# Minibinder mutations against a putative NAD(P)H nitroreductase

Target, from a Chloroflexota bacterium: MDVDTAIKERRTIGVFSDQPVAQSVVEELIEAARWAPNHKHTEPWRFHVVSGTAREQMCDAILAGGGEFAKDPRGKLMRSPLFVAITQQAVLDDPIRDQEDYAAVCCAVQNMMLAATARGLATKWSTGALAENRAAKRWLGIGEQDRIVAYLYLGYAPEEMREMPAERRPAEVIWRE

Starting binder: GAEEILRRIAGMTRDEKRRALLRIMNEYDDDRVEWPVTATEANSMSGAEIEEAARSILEQAFARR

Modelled complex:
């Protein structure tokens, strides 16, 4: 699949079949992620592949550490045969570098989604309350100030759920000549 | 609202209800909505269980709209 086709065909699908994803495929997606641009070659990303019973263990850890806004994550964290938590190491003393590293990790996630699309995989990039959850961060072994930039759910769509895409609105383009 | 959607689902076959539930889950996937089931669990649910899961999701989704 060429890059232009992958870009146009990539869609967010949040429900998956239980068909397994081969480990070699996951490794190829992570290889694609490593080629994302990252200023000063900081490599701020870590890839936590969570599959099998580890998904349930993470759910249990989140529930045990919960607060008044902690929700039962089981339905969502176990939606796919695996997910990758892509994390950013924080740079607390350099806010500009911290922001640039965040952007680099986002590019890595997008590379993974394009590479997955080219391989017939469905993906969902999820954030929100689960990405801010302190128990989730402890379970992953990252610092409280580090970011879970993405829960990237990976799998095959349970059926042909892909609809014809809605048209994208034209971008506003401002030429400075 | 939720009741209109649930009324339409009530007249469907079990398989149609299951597919509708998956679409509802895919549509209402924000932080405010707890999914009571996984997509895989839906494969073995009865029509009544599917309707109950759909109701749970929709009631949460519309509670603040």
């Amino acid at each position: 699949m060429d890059v232009d086709t992958a870009i146009k065909e990539r869609r967010t699908i949040g429900v998956f079949s239980d068909q397994p994803v081969a480990q070699s495929v996951v490794e190829e997606l992570i290889e694609a992620a490593r080629w994302a641009p990252n200023h000063k070659h900081t490599e701020p990303w870590r890839f936590h592949v969570v599959s099998g019973t580890a998904r349930e263990q993470m759910c249990d850890a989140i529930l045990a550490g919960g607060g008044e806004f902690a929700k039962d994550p089981r339905g969502k964290l176990m939606r796919s045969p695996l997910f990758v938590a892509i994390t950013q190491q924080a740079v607390l003393d350099d806010p500009i570098r911290d922001q640039e590293d965040y952007a680099a990790v986002c590019c890595a996630v997008q590379n993974m989604m394009l590479a997955a699309t080219a391989r017939g995989l469905a993906t969902k990039w999820s954030t929100g309350a689960l990405a801010e959850n302190r128990a989730a961060k402890r379970w992953l072994g990252i610092g409280e100030q580090d970011r879970i930039v993405a829960y990237l759910y990976l799998g095959y769509a349970p059926e042909e759920m892909r609809e014809m895409p809605a048209e994208r609105r034209p971008a506003e383009v401002i030429w400075r000549e | 609202g939720a009741e209109e959607i649930l009324r339409r689902i009530a007249g469907m076959t079990r398989d149609e209800k299951r597919r509708a539930l998956l679409r509802i889950m895919n549509e209402y996937d924000d932080d405010r909505v707890e999914w009571p089931v996984t997509a895989t669990e839906a494969n073995s649910m009865s029509g009544a269980e599917i309707e109950e899961a759909a109701r749970s999701i929709l009631e949460q989704a519309f509670a603040r709209r």

Every structure and binding outcome here is computed, and none has been measured.

## 1. T40V

Problem: Is T40V predicted to hold the target more firmly than the template (the best binder so far)?

Solution: Yes, more firmly. Binder T40, in helix 3, rests against target D18. Valine keeps that contact and adds target S17, while binder M25 reaches target V15. Replacing a hydroxyl with a methyl may let this position pack more snugly. T40V joins the template.

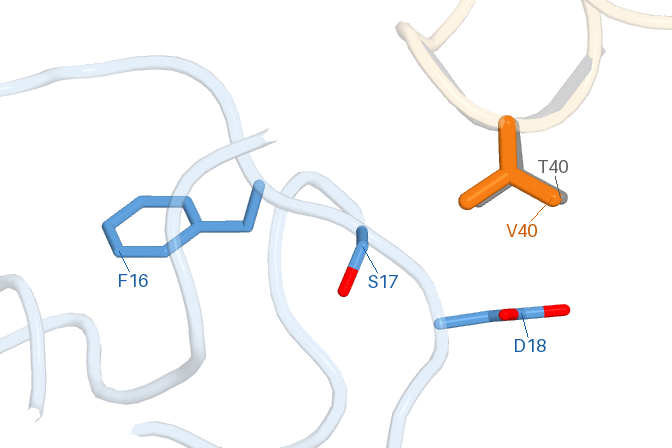
T40V beside target F16, S17 and D18, with the old side chain gray, the new one orange and the target blue. The close-ups each come from a single predicted structure, whose polar contacts are dashed; the discussion ignores those that don't recur across predictions.

## 2. R32D

Problem: Would R32D be expected to outcompete the template?

Solution: Probably not; they look evenly matched. The binder's loop residue R32 makes a backbone hydrogen bond to target K71, which aspartate only grazes. Binder D29 gains a backbone bond to target K76, perhaps compensating. Arginine seems dispensable here, but the template stays unchanged.

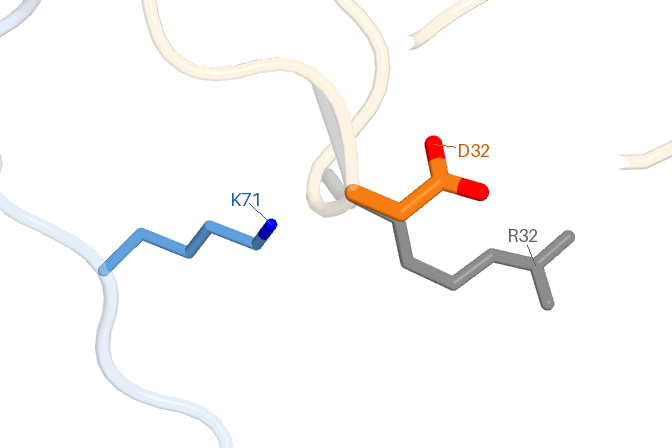
R32D beside target K71.

## 3. R32L+A39I

Problem: Is R32L+A39I better described as a stronger or a weaker predicted binder?

Solution: Much weaker. L32 loses the bond to target K71. In helix 3, I39 presses against target V15 and R79, while binder M25 and W35 lose V15. The branched isoleucine may crowd out its neighbours, though neither mutation is tested alone.

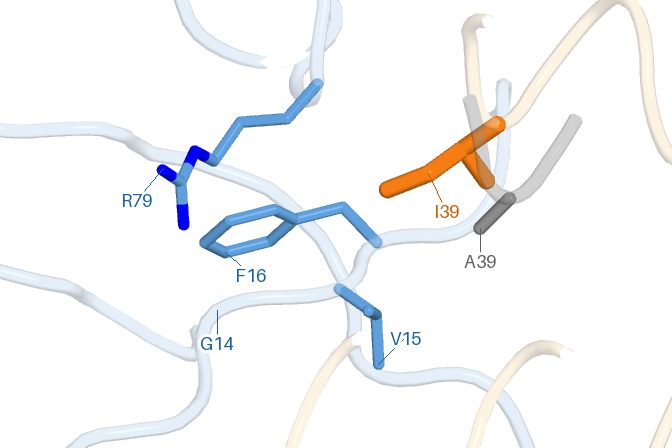
A39I with target G14, V15, F16 and R79.

## 4. E34N

Problem: Does E34N improve the modelled fit to the target?

Solution: No, predicted binding is about the same. Binder E34 lies in the loop against target D72, another acid. Neutral asparagine removes that pairing and leans on target K71 instead. Any relief from repulsion appears too small to matter, so the template keeps E34.

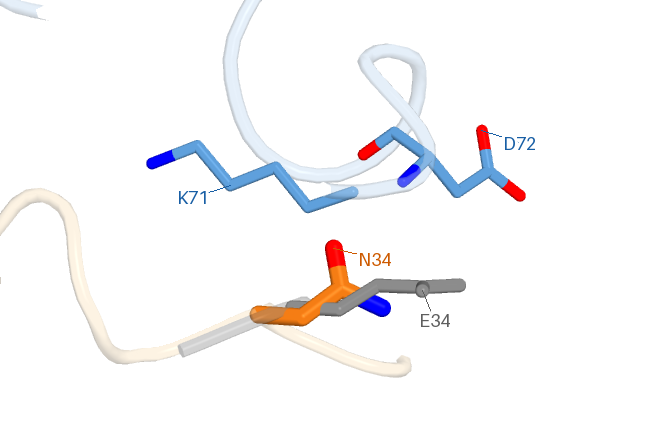
E34N near target K71 and D72.

## 5. D29M+D30E

Problem: Does D29M+D30E leave predicted binding unchanged?

Solution: No, it goes down. The binder's loop residue D29 forms salt bridges with target K76, R79 and K124. Methionine touches target T12, G14 and K124 but cannot balance the positive charge. E30 also loses the backbone bond that D30 makes to target K76, so either mutation could contribute.

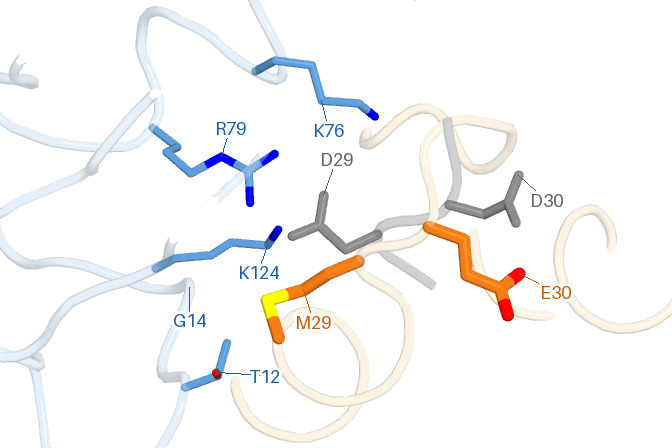
D29M+D30E with target T12, G14, K76, R79 and K124.

## 6. N26Q+R32D

Problem: Which word suits the predicted binding of N26Q+R32D, stronger or weaker?

Solution: Stronger. Binder N26, in helix 2, hydrogen-bonds to the backbone of target G14. The longer glutamine bonds to both T12 and G14 of the target, and trades contact with V15 for I13. D32 again only brushes target K71. Since R32D alone is neutral, glutamine's reach probably explains the gain. Both mutations enter the template.

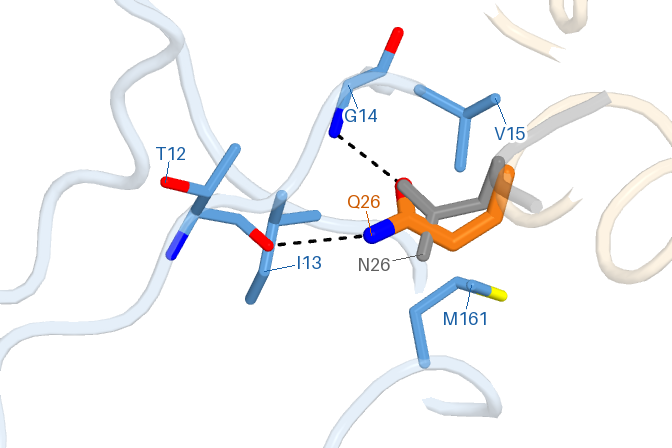
N26Q beside target T12, I13, G14, V15 and M161.

## 7. Q26T

Problem: Does Q26T give a firmer predicted grip than the template?

Solution: No, a looser one. Threonine sits against target G14 and V15 but makes neither of glutamine's backbone bonds. Although polar, it seems too short to bridge target T12 and G14.

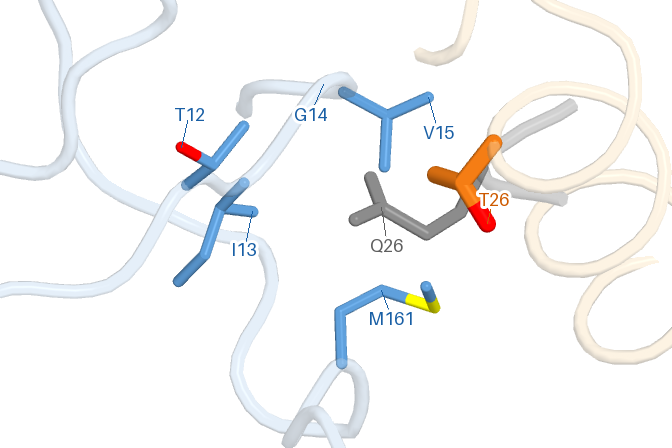
Q26T beside target T12, I13, G14, V15 and M161.

## 8. D31S+E34V

Problem: Would D31S+E34V be expected to beat the template for the target?

Solution: No, it would probably lose. Binder D31 lies against target G128 and hydrogen-bonds to the backbone of A129; serine does neither. V34 keeps target K71 but leaves D72, and binder W35 loses target G75 and K76. The loop may be less well seated, though the two effects cannot be separated.

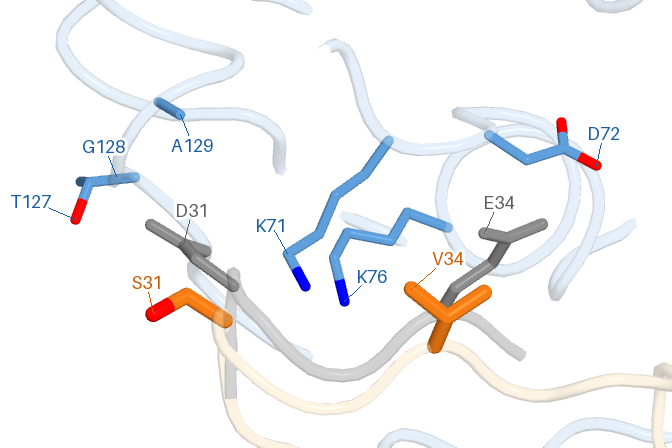
D31S+E34V with target K71, D72, K76, T127, G128 and A129.

## 9. D29E

Problem: Is D29E modelled as a stronger binder than the template, or a weaker one?

Solution: A weaker one. Glutamate retains the salt bridges to target R79 and K124, but the bridge to K76 gives way to a backbone hydrogen bond. With the charge unchanged, the extra methylene probably positions the carboxylate less well among these basic residues.

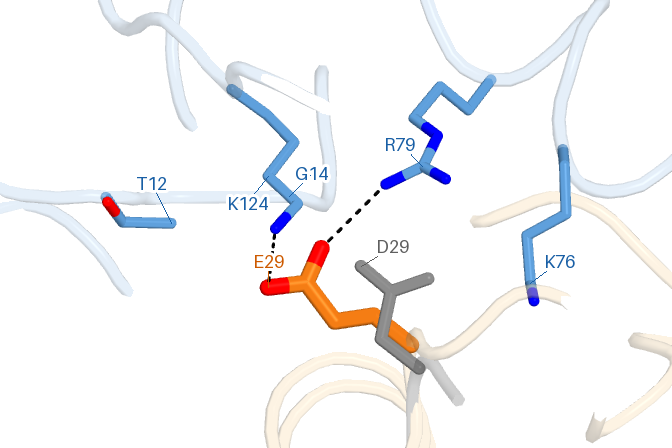
D29E with target T12, G14, K76, R79 and K124.

## 10. Q60M

Problem: Does Q60M improve predicted complementarity with the target?

Solution: No, computed binding holds level. Binder Q60, in helix 4, hydrogen-bonds to target K71, whereas methionine finds no lasting partner. That bond apparently contributes little. The template keeps Q60.

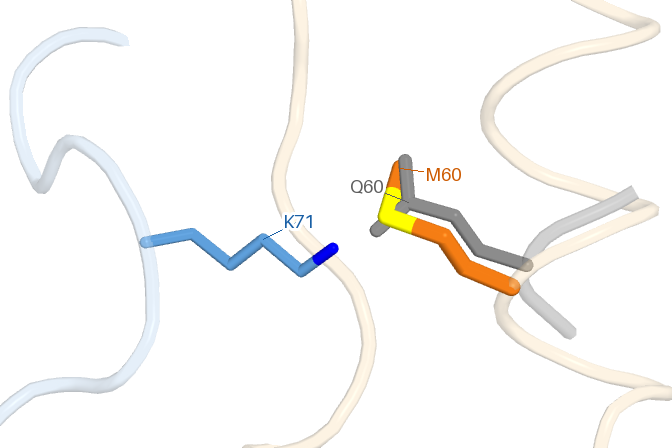
Q60M near target K71.

## 11. E34Q+V40E

Problem: Is predicted binding unaffected by E34Q+V40E?

Solution: No, it drops sharply. Q34 replaces the like-charge contact with target D72 by a hydrogen bond to its backbone. E40 loses target S17 and puts a negative charge beside target D18. Repulsion there is a plausible cause, although this mutant does not isolate it.

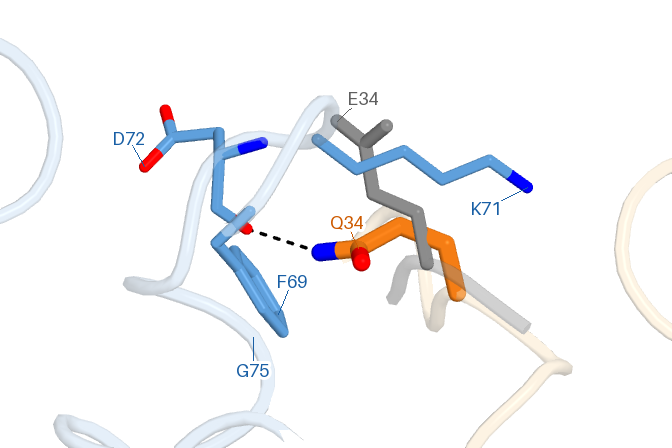
E34Q with target F69, K71, D72 and G75.

## 12. D29Y+T38M

Problem: Stronger or weaker: which fits the prediction for D29Y+T38M?

Solution: Far weaker. Tyrosine replaces the acid that pairs with target K76, R79 and K124, and methionine enlarges a loop residue lying against target G75 and M78. The mutant cannot be placed reliably on the target, so its contacts are unknown. Lost charge and added bulk are both suspects.

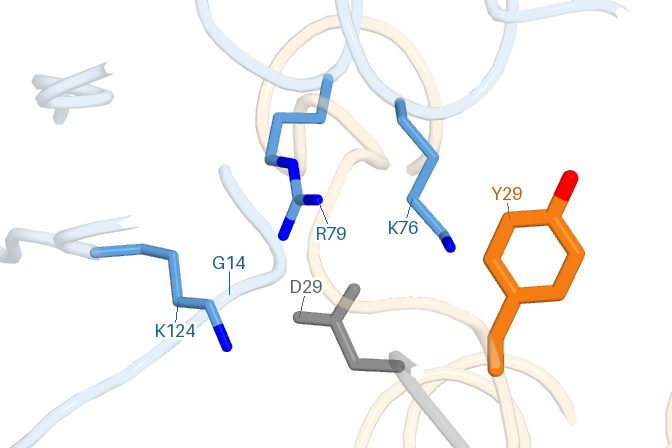
D29Y, laid onto the template's pose, with target G14, K76, R79 and K124.

## 13. W35L

Problem: Would the target be held more firmly by W35L, according to the prediction?

Solution: Yes, more firmly. The binder's loop residue W35 touches target V15, G75, K76 and R79. Leucine keeps only G75 and K76, while binder T38 now reaches R79. The contacts alone do not explain the gain; perhaps a smaller hydrophobic group lets the loop settle. W35L joins the template.

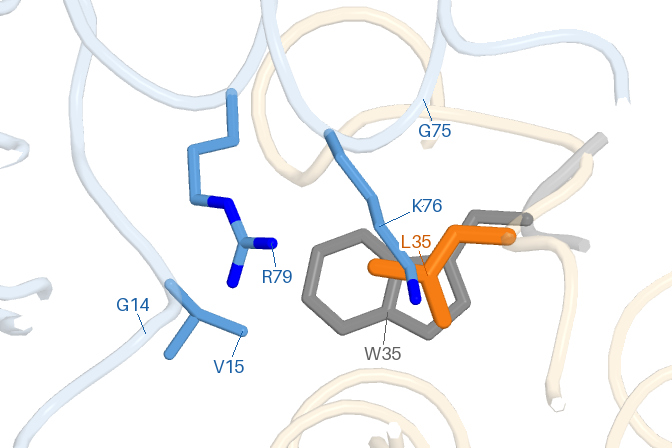
W35L with target G14, V15, G75, K76 and R79.

## 14. E34H+V40K

Problem: Is E34H+V40K expected to win out over the template?

Solution: No, it would likely lose. H34 hydrogen-bonds to the backbone of target D72, and K40 forms a salt bridge with target D18 but loses S17. These attractive pairings do not account for the decline. Valine's compact fit may matter more than charge, though histidine could also be responsible.

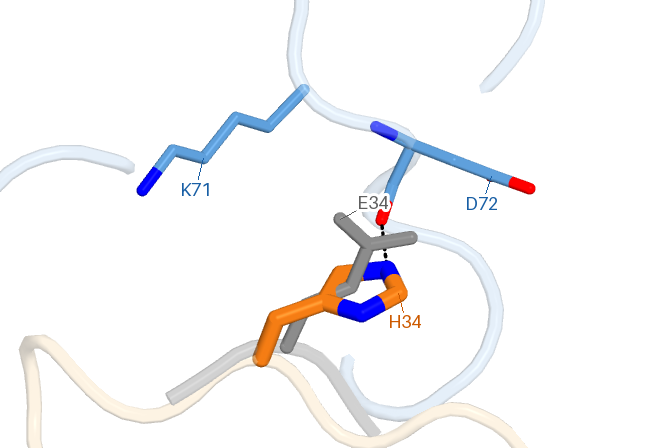
E34H near target K71 and D72.

## 15. M25W

Problem: Does M25W make a stronger or a weaker predicted binder?

Solution: A far weaker one. Both side chains, in helix 2, touch target V15. With tryptophan, however, binder D29 loses its salt bridge to target K76 and binder V40 loses target S17. The rigid ring may shift the interface, a cost that new backbone bonds from binder D31 and E34 do not offset.

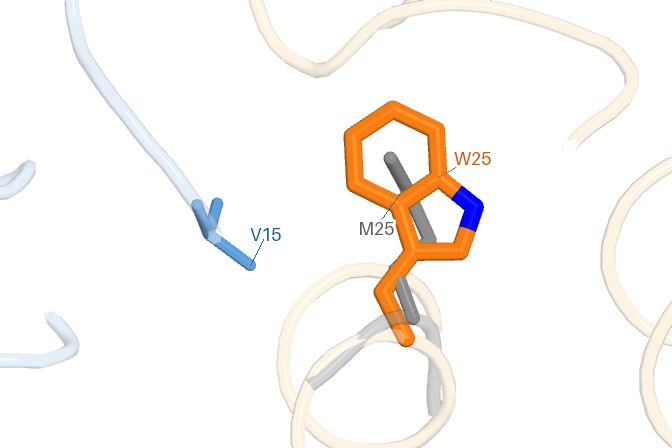
M25W beside target V15.

## 16. R18L+R23P

Problem: Does R18L+R23P improve the modelled interface?

Solution: No, predicted binding worsens. Leucine removes the salt bridge from binder R18 to target E160. P23 touches target M161, which R23 hardly does, but proline lacks the backbone NH needed within helix 2. Either the lost bridge or a distorted helix could explain the result.

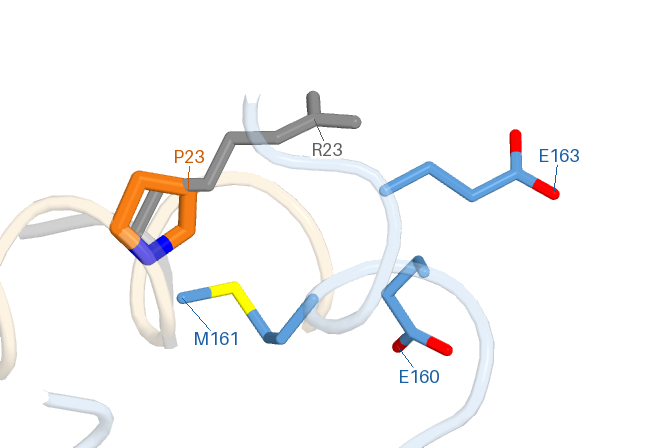
R23P near target E160, M161 and E163.

## The resulting binder

The best design is mutant 13, which carries N26Q+R32D+W35L+T40V and is predicted to bind far better than the starting binder.

Its sequence: GAEEILRRIAGMTRDEKRRALLRIMQEYDDDDVELPVTAVEANSMSGAEIEEAARSILEQAFARR

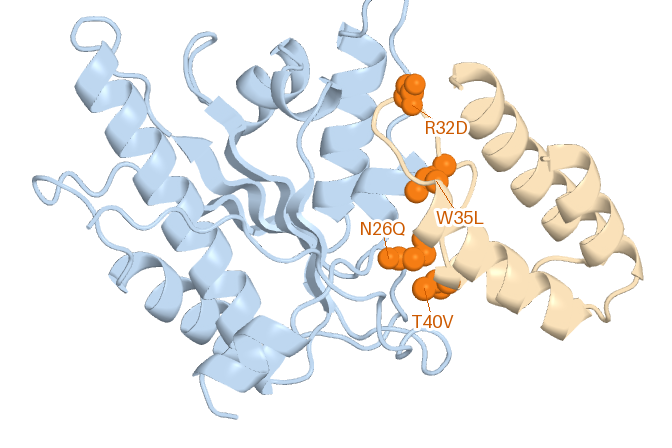
The final complex, with the target pale blue, the binder pale orange and the side chains that differ from the start as orange spheres.

## What this target wants

The predictions favor aspartate at binder position 29, facing target K76, R79 and K124; even glutamate does less well. They favor glutamine at 26, long enough to bond to the backbone of target T12 and G14. Around these, the binder's loop contributes backbone bonds from D30 and V33 to target K76, and D31 bonds to target A129. Binder R18 and E41 add salt bridges to target E160 and R74.

For packing, the predictions prefer moderate size: methionine at 25 against target V15, leucine at 35 against target G75 and K76, and valine at 40 against target S17 and D18. Binder positions 32, 34 and 60 each tolerate at least one substitution.

The clearest things to avoid are tryptophan at 25, threonine at 26 and replacing D29. Extra bulk at 38 or 39, either charge at 40, serine at 31 and proline in helix 2 also look unfavorable, though each appears only alongside another mutation.